# Exploring a nanobody interface with a Pseudomonas peptidase

The target is a peptidase from Pseudomonas, possibly just one domain of it: MPLTKLNQQLRRDLKDAAFALESAALEIFHKAQGGEEAQFLEAMKRVGKLHELADRLVGYGDEVKAGRIIRAKE

The starting nanobody, numbered sequentially along its chain, is: QVQLQESGGGLVQPGGSLRLSCIASGRTSGINFMGWFRQVPGKERTFVSGITGIRGTTYYVNSVKGRFTISRDRAKNTVYLQMNSLKPEDTAVYYCAAGDYAFEADYWGQGTQVTVSS

All structures and outcomes here are computed rather than measured, so real binding may differ.

## 1. T58Y

Q: What does T58Y, a much larger side chain in CDR2, do to the starting design?

A: The mutant scores level with it. Threonine only grazes target L26, and tyrosine does no more, so the ring appears to find little to engage. Nearby, binder R55 trades contact with target F19 for target V58. The starting design remains the incumbent.

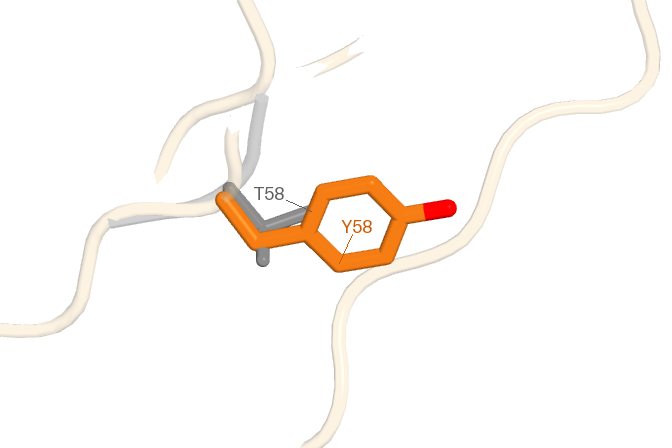
Close-up of T58Y, with the old side chain gray and the new one orange; target residues, blue in these views, are too distant to be drawn here. In every panel, a dashed line is a polar contact in that particular model; the text goes by what most predictions agree on, which may be fewer bonds.

## 2. Y59R

Q: How does the design fare when Y59R replaces a CDR2 ring with a positive charge?

A: The change is predicted to impair binding and is dropped. Tyrosine lies against target L26, F29, V47 and H51 and hydrogen-bonds to H51. Arginine keeps L26 and F29 and forms a salt bridge with target E22, but gives up V47 and H51. Binder N32 and I54 also lose hold of target D55, while new framework contacts bring binder E44 near the like-charged target E36. A flexible, charged chain seems a poor substitute for a ring on this largely hydrophobic patch.

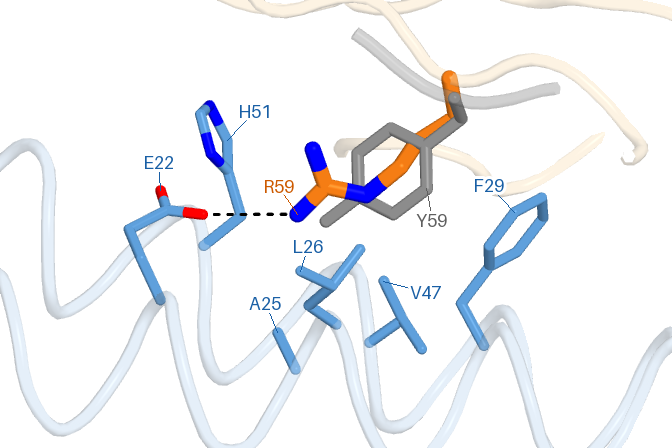
Y59R shown with target E22, A25, L26, F29, V47 and H51.

## 3. R55P

Q: What follows from R55P, which puts proline into the CDR2 loop?

A: This mutant is a poorer predicted binder, and the incumbent stays. Arginine rests against target F19 and forms a salt bridge with target E22, whereas proline makes no lasting contact. Its neighbor, binder I54, also loses both its packing and its backbone hydrogen bond with target D55. Proline restricts the backbone, so the cost may come from a reshaped loop as well as from the missing arginine.

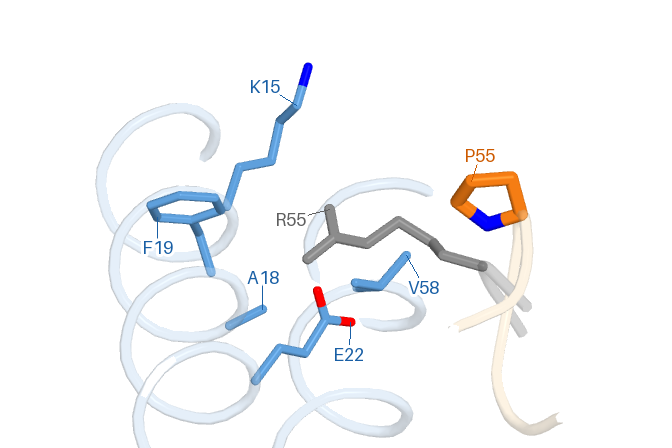
R55P shown with target K15, A18, F19, E22 and V58.

## 4. Y59V

Q: What happens with Y59V, a small hydrophobic residue in CDR2?

A: It scores far below the incumbent and is discarded. The mutant cannot be placed reliably on the target, so there are no new contacts to interpret. Valine is probably too short to span target L26, F29, V47 and H51 as tyrosine does, and it has no hydroxyl to offer H51.

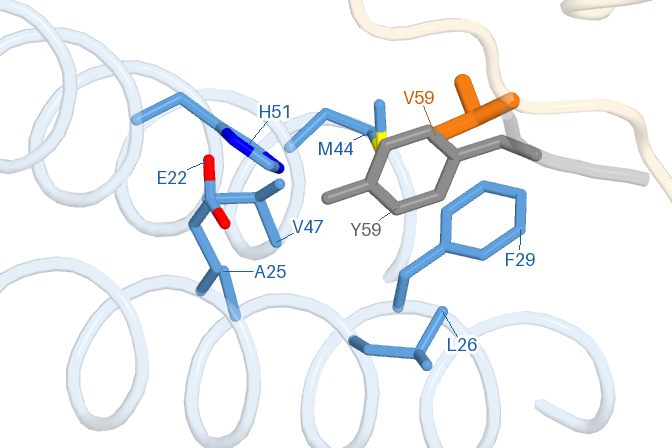
Y59V shown with target E22, A25, L26, F29, M44, V47 and H51.

## 5. T57S

Q: T57S removes one methyl group from CDR2; how does the mutant compare?

A: The change is predicted to improve binding, and the mutant becomes the incumbent. Threonine sits against target L26 and H51, while serine only brushes target E22 and H51. Binder R55 shifts its packing from target F19 to target V58. These contacts do not explain the gain, though a smaller, unbranched residue might let the loop settle more easily.

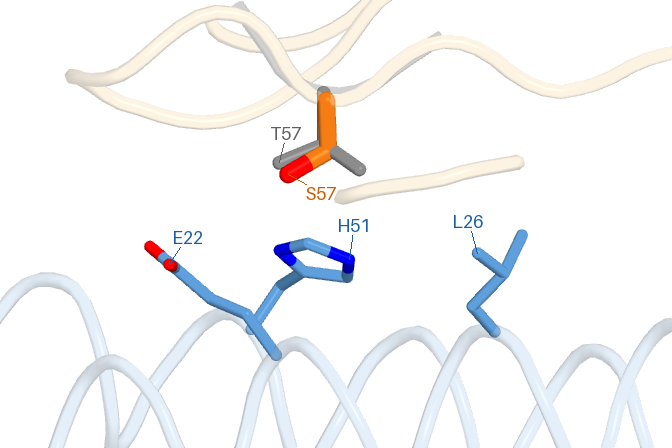
T57S shown with target E22, L26 and H51.

## 6. N32P

Q: With T57S in place, what is the effect of N32P in CDR1?

A: Predicted binding is essentially unchanged, and the change is not kept. Asparagine hydrogen-bonds to target D55, while proline has no persistent partner on the target. The rest of the interface holds, which suggests that this hydrogen bond contributes little by itself.

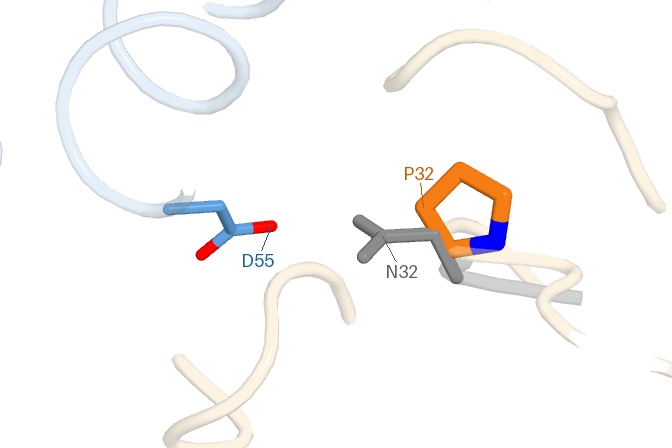
N32P shown with target D55.

## 7. Y59I

Q: How does Y59I, a branched aliphatic side chain in CDR2, compare with the incumbent?

A: It is a predicted loss, so tyrosine stays. Isoleucine touches target F29 but lets go of L26, V47 and H51. Binder T52 also leaves target H51, and the hydrogen bonds from binder N32 and I54 to target D55 disappear. New contacts from framework F37 and E44, to target L41 and E37 respectively, suggest that the nanobody shifts. Hydrophobicity alone does not seem to replace the ring's reach and shape.

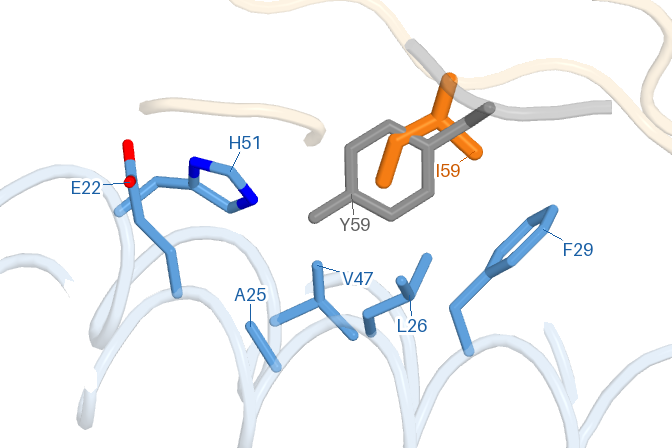
Y59I shown with target E22, A25, L26, F29, V47 and H51.

## 8. G53D

Q: What comes of giving a CDR2 glycine an acidic side chain, with G53D?

A: The change is expected to hurt and is set aside. Glycine lies just within reach of target D55, whereas aspartate makes no stable contact. Binder S57 gains a hydrogen bond to target E22, but binder N32 and the I54 backbone lose theirs to target D55. Repulsion between the two aspartates is a plausible cause, as is the loss of glycine's backbone freedom.

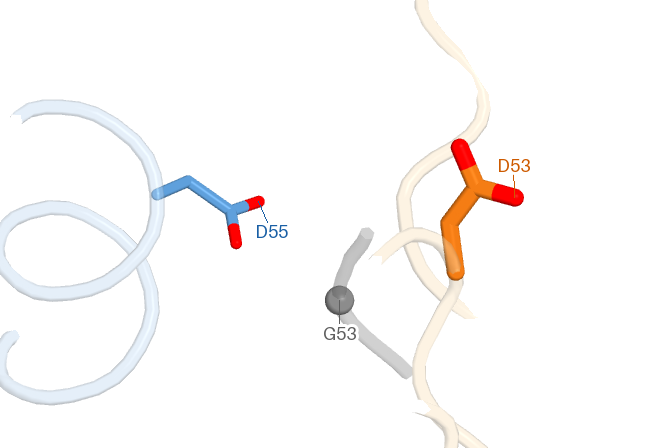
G53D shown with target D55.

## 9. N32I

Q: What does N32I, a hydrophobic residue in CDR1, do to the prediction?

A: The mutant scores about even with the incumbent, which is retained. Isoleucine cannot form asparagine's hydrogen bond to target D55 and merely skims that residue. Binder I54 also slips away from target V58. As with proline, the design appears to manage without a polar partner for D55 at this position.

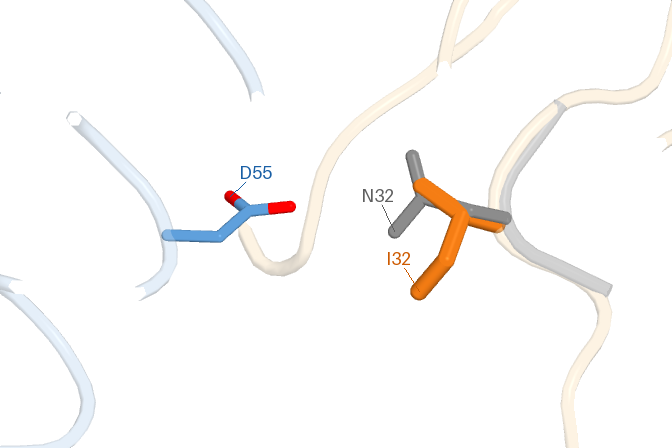
N32I shown with target D55.

## 10. Y59K

Q: Where does Y59K, a long and flexible amine in CDR2, leave the design?

A: It leaves a much poorer predicted binder, which is not carried forward. Lysine reaches target F29 and V47, but loses tyrosine's contacts with target L26 and H51, including the hydrogen bond. Binder N32 and I54 detach from target D55, and framework F37 and E44 pick up the same contacts as in Y59I. Placing a charge among hydrophobic side chains is probably costly, and unlike arginine, lysine gains no salt bridge in return.

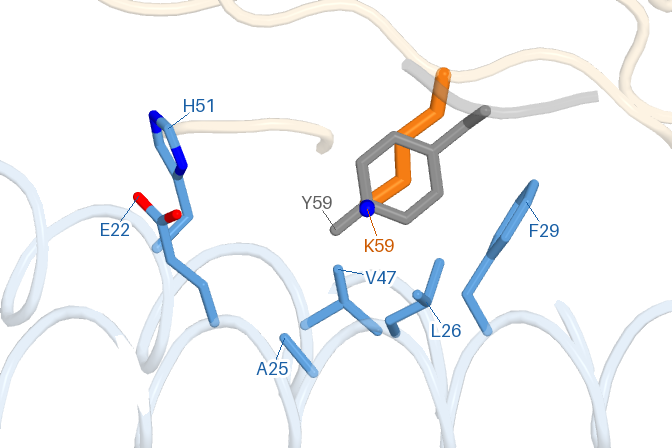
Y59K shown with target E22, A25, L26, F29, V47 and H51.

## 11. N32Y

Q: What is the result of placing an aromatic ring in CDR1 with N32Y?

A: The result is a large predicted loss, and the incumbent stands. Locally, tyrosine does more than asparagine: it still hydrogen-bonds to target D55, leans on target E52 and D55, and adds hydrogen bonds to the backbone of target H51 and E52. Elsewhere, binder F47 gains target F40, but binder I54 loses target V58, and framework N62 loses packing and a hydrogen bond with target Q33. Since proline and isoleucine are tolerated, the bulky ring may be tilting the nanobody at the expense of distant contacts.

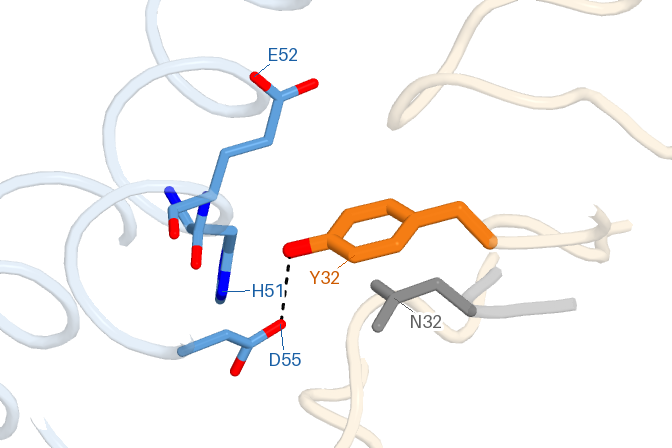
N32Y shown with target H51, E52 and D55.

## 12. I54V

Q: How does the design respond when I54V shortens a CDR2 side chain by one carbon?

A: Predicted binding hardly moves, and isoleucine stays. Valine preserves the backbone hydrogen bond to target D55 and still nestles against target D55 and V58. The hydrogen bond needs no particular side chain, and the extra carbon appears to add little to the packing.

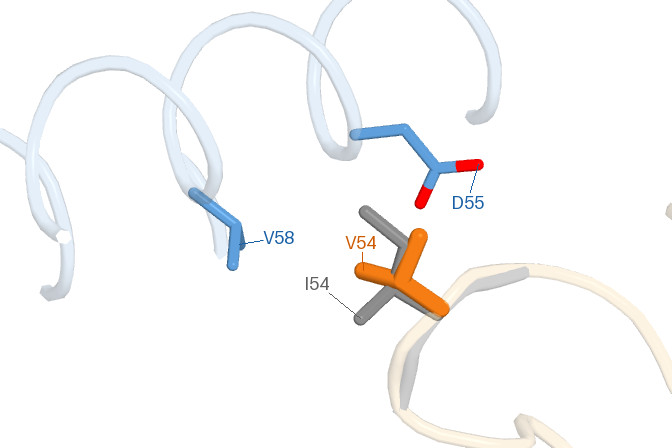
I54V shown with target D55 and V58.

## 13. Y59S

Q: What happens when Y59S keeps a hydroxyl in CDR2 but removes the ring?

A: The change is predicted to impair binding severely and is rejected. No trustworthy bound arrangement emerges, so serine's contacts cannot be read. Its hydroxyl sits much closer to the backbone than tyrosine's, probably too far from target H51, and it has almost no surface with which to cover target L26, F29 and V47.

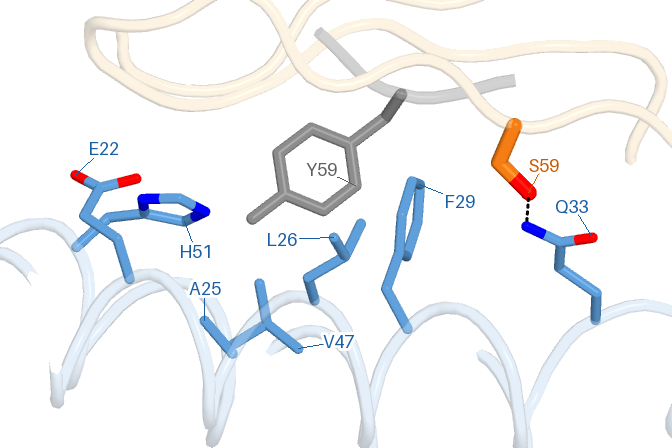
Y59S shown with target E22, A25, L26, F29, Q33, V47 and H51.

## 14. T52I

Q: How does T52I, which exchanges a polar CDR2 residue for a hydrophobic one, compare?

A: It scores above the incumbent and takes its place, so T52I joins T57S. Both threonine and isoleucine press against target H51, but isoleucine may offer the ring a better nonpolar surface. Binder F47 gains target F40, binder Y101 gains target G48, and binder R55 returns to target F19. Binder N32 loses its hydrogen bond to target D55, and binder I54 and R55 leave target V58. The benefit could therefore also reflect a small resettling of the whole interface.

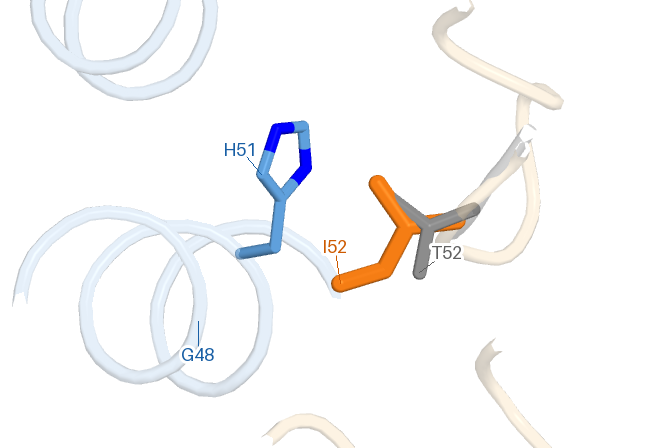
T52I shown with target G48 and H51.

## 15. I54L

Q: On the T52I/T57S design, what does I54L do by moving a side-chain branch in CDR2?

A: It brings neither a clear predicted gain nor a loss, and is not adopted. Leucine, like isoleucine, lies against target D55 and hydrogen-bonds to it through the backbone. Together with I54V, this suggests that the exact shape of the aliphatic side chain matters little here.

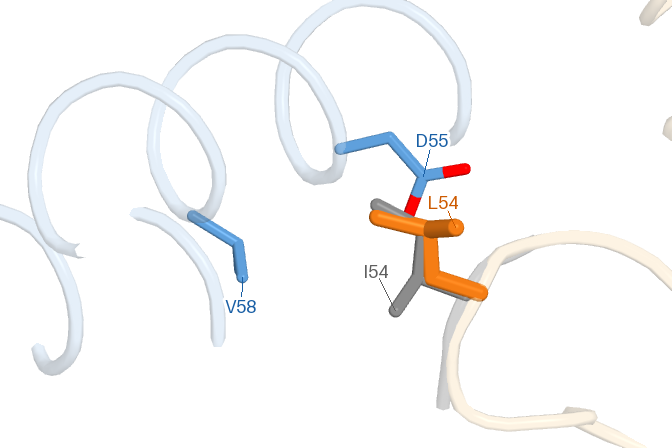
I54L shown with target D55 and V58.

## 16. Y59S

Q: How does Y59S fare when the binder also carries T52I?

A: The mutant falls far below the incumbent, and tyrosine is kept. This time the contacts can be read: serine touches only target F29, giving up L26, V47 and H51. Binder N62 also loses packing and a hydrogen bond with target Q33, and binder E104 no longer rests against target K45. Removing the ring seems to loosen the interface well beyond its own patch, even with isoleucine at binder position 52.

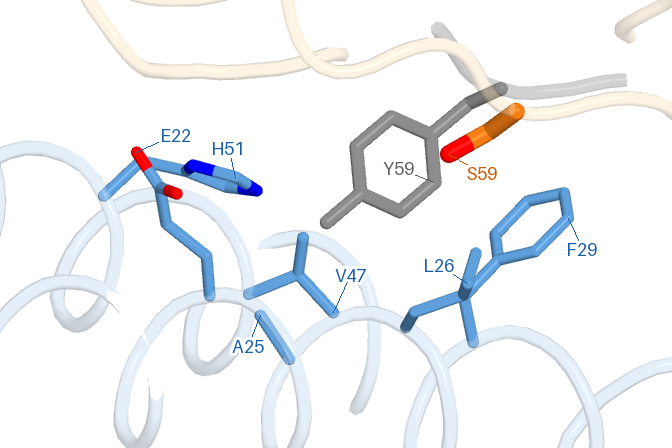
Y59S shown with target E22, A25, L26, F29, V47 and H51.

## 17. R55Y

Q: What is the effect of R55Y, which trades a CDR2 charge for a ring?

A: The mutant is about as good a predicted binder as the incumbent, which stays. Arginine's contact with target F19 and salt bridge with target E22 give way to tyrosine lying against target E22 and V58. Binder E104 also loses its packing and salt bridge with target K45. Neither bridge appears essential, so the cost of R55P more likely comes from disturbing the loop or leaving this surface uncovered.

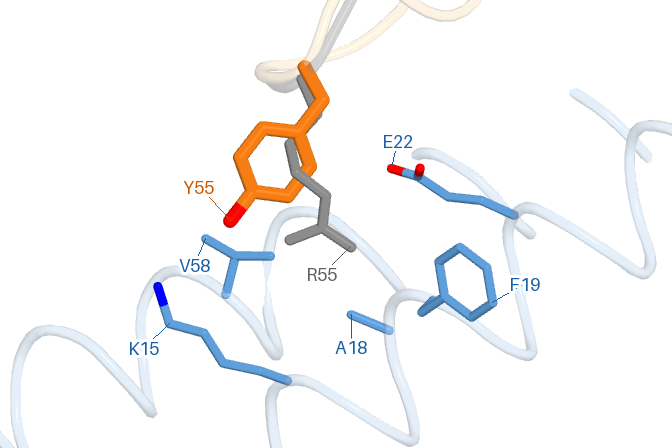
R55Y shown with target K15, A18, F19, E22 and V58.

## What this target wants from a binder

The best design is T52I/T57S, which scores far above the start and has a confidently predicted interface: QVQLQESGGGLVQPGGSLRLSCIASGRTSGINFMGWFRQVPGKERTFVSGIIGIRGSTYYVNSVKGRFTISRDRAKNTVYLQMNSLKPEDTAVYYCAAGDYAFEADYWGQGTQVTVSS

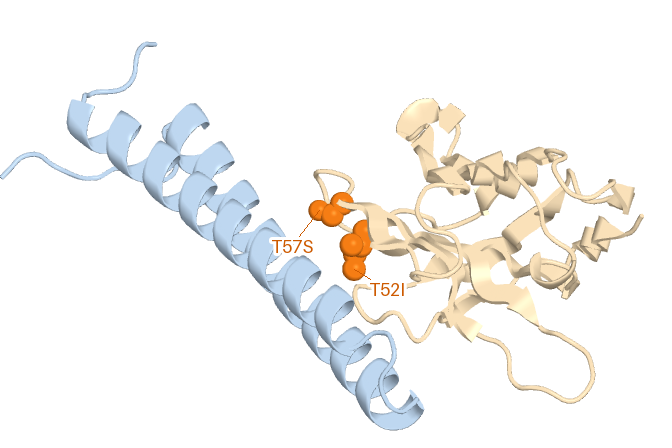
The whole final complex, with the target pale blue, the binder pale orange and the side chains that differ from the start shown as orange spheres.

The predictions favor a binder that covers the helical surface around target L26, F29, V47 and H51. Tyrosine at binder position 59 does this with a broad ring and a hydrogen bond to H51, and every replacement tried, whether charged, aliphatic or small and polar, scores below it. Beside it, the predictions prefer isoleucine to threonine at binder position 52, against target H51, and the smaller serine to threonine at position 57.

They also favor a CDR2 loop that keeps the backbone of binder residue 54 hydrogen-bonded to target D55. Isoleucine, valine and leucine all serve there, and either arginine or tyrosine suits binder position 55. Binder position 58 accepts threonine or tyrosine, and position 32 accepts asparagine, proline or isoleucine.

Other binder residues complete the modelled interface, though no mutant tests them directly. Framework F47 covers target F29, F40 and M44, while Y60 and N62 hydrogen-bond to target Q33. In CDR3, Y101 lies along target G48, H51, E52 and D55, F103 meets target M44 and V47, and E104 pairs with target K45.

In the binder, the predictions argue against losing Y59 or introducing aspartate at position 53, proline at 55 or tyrosine at 32. They favor preserving the overall fit over adding a local salt bridge or hydrogen bond at its expense.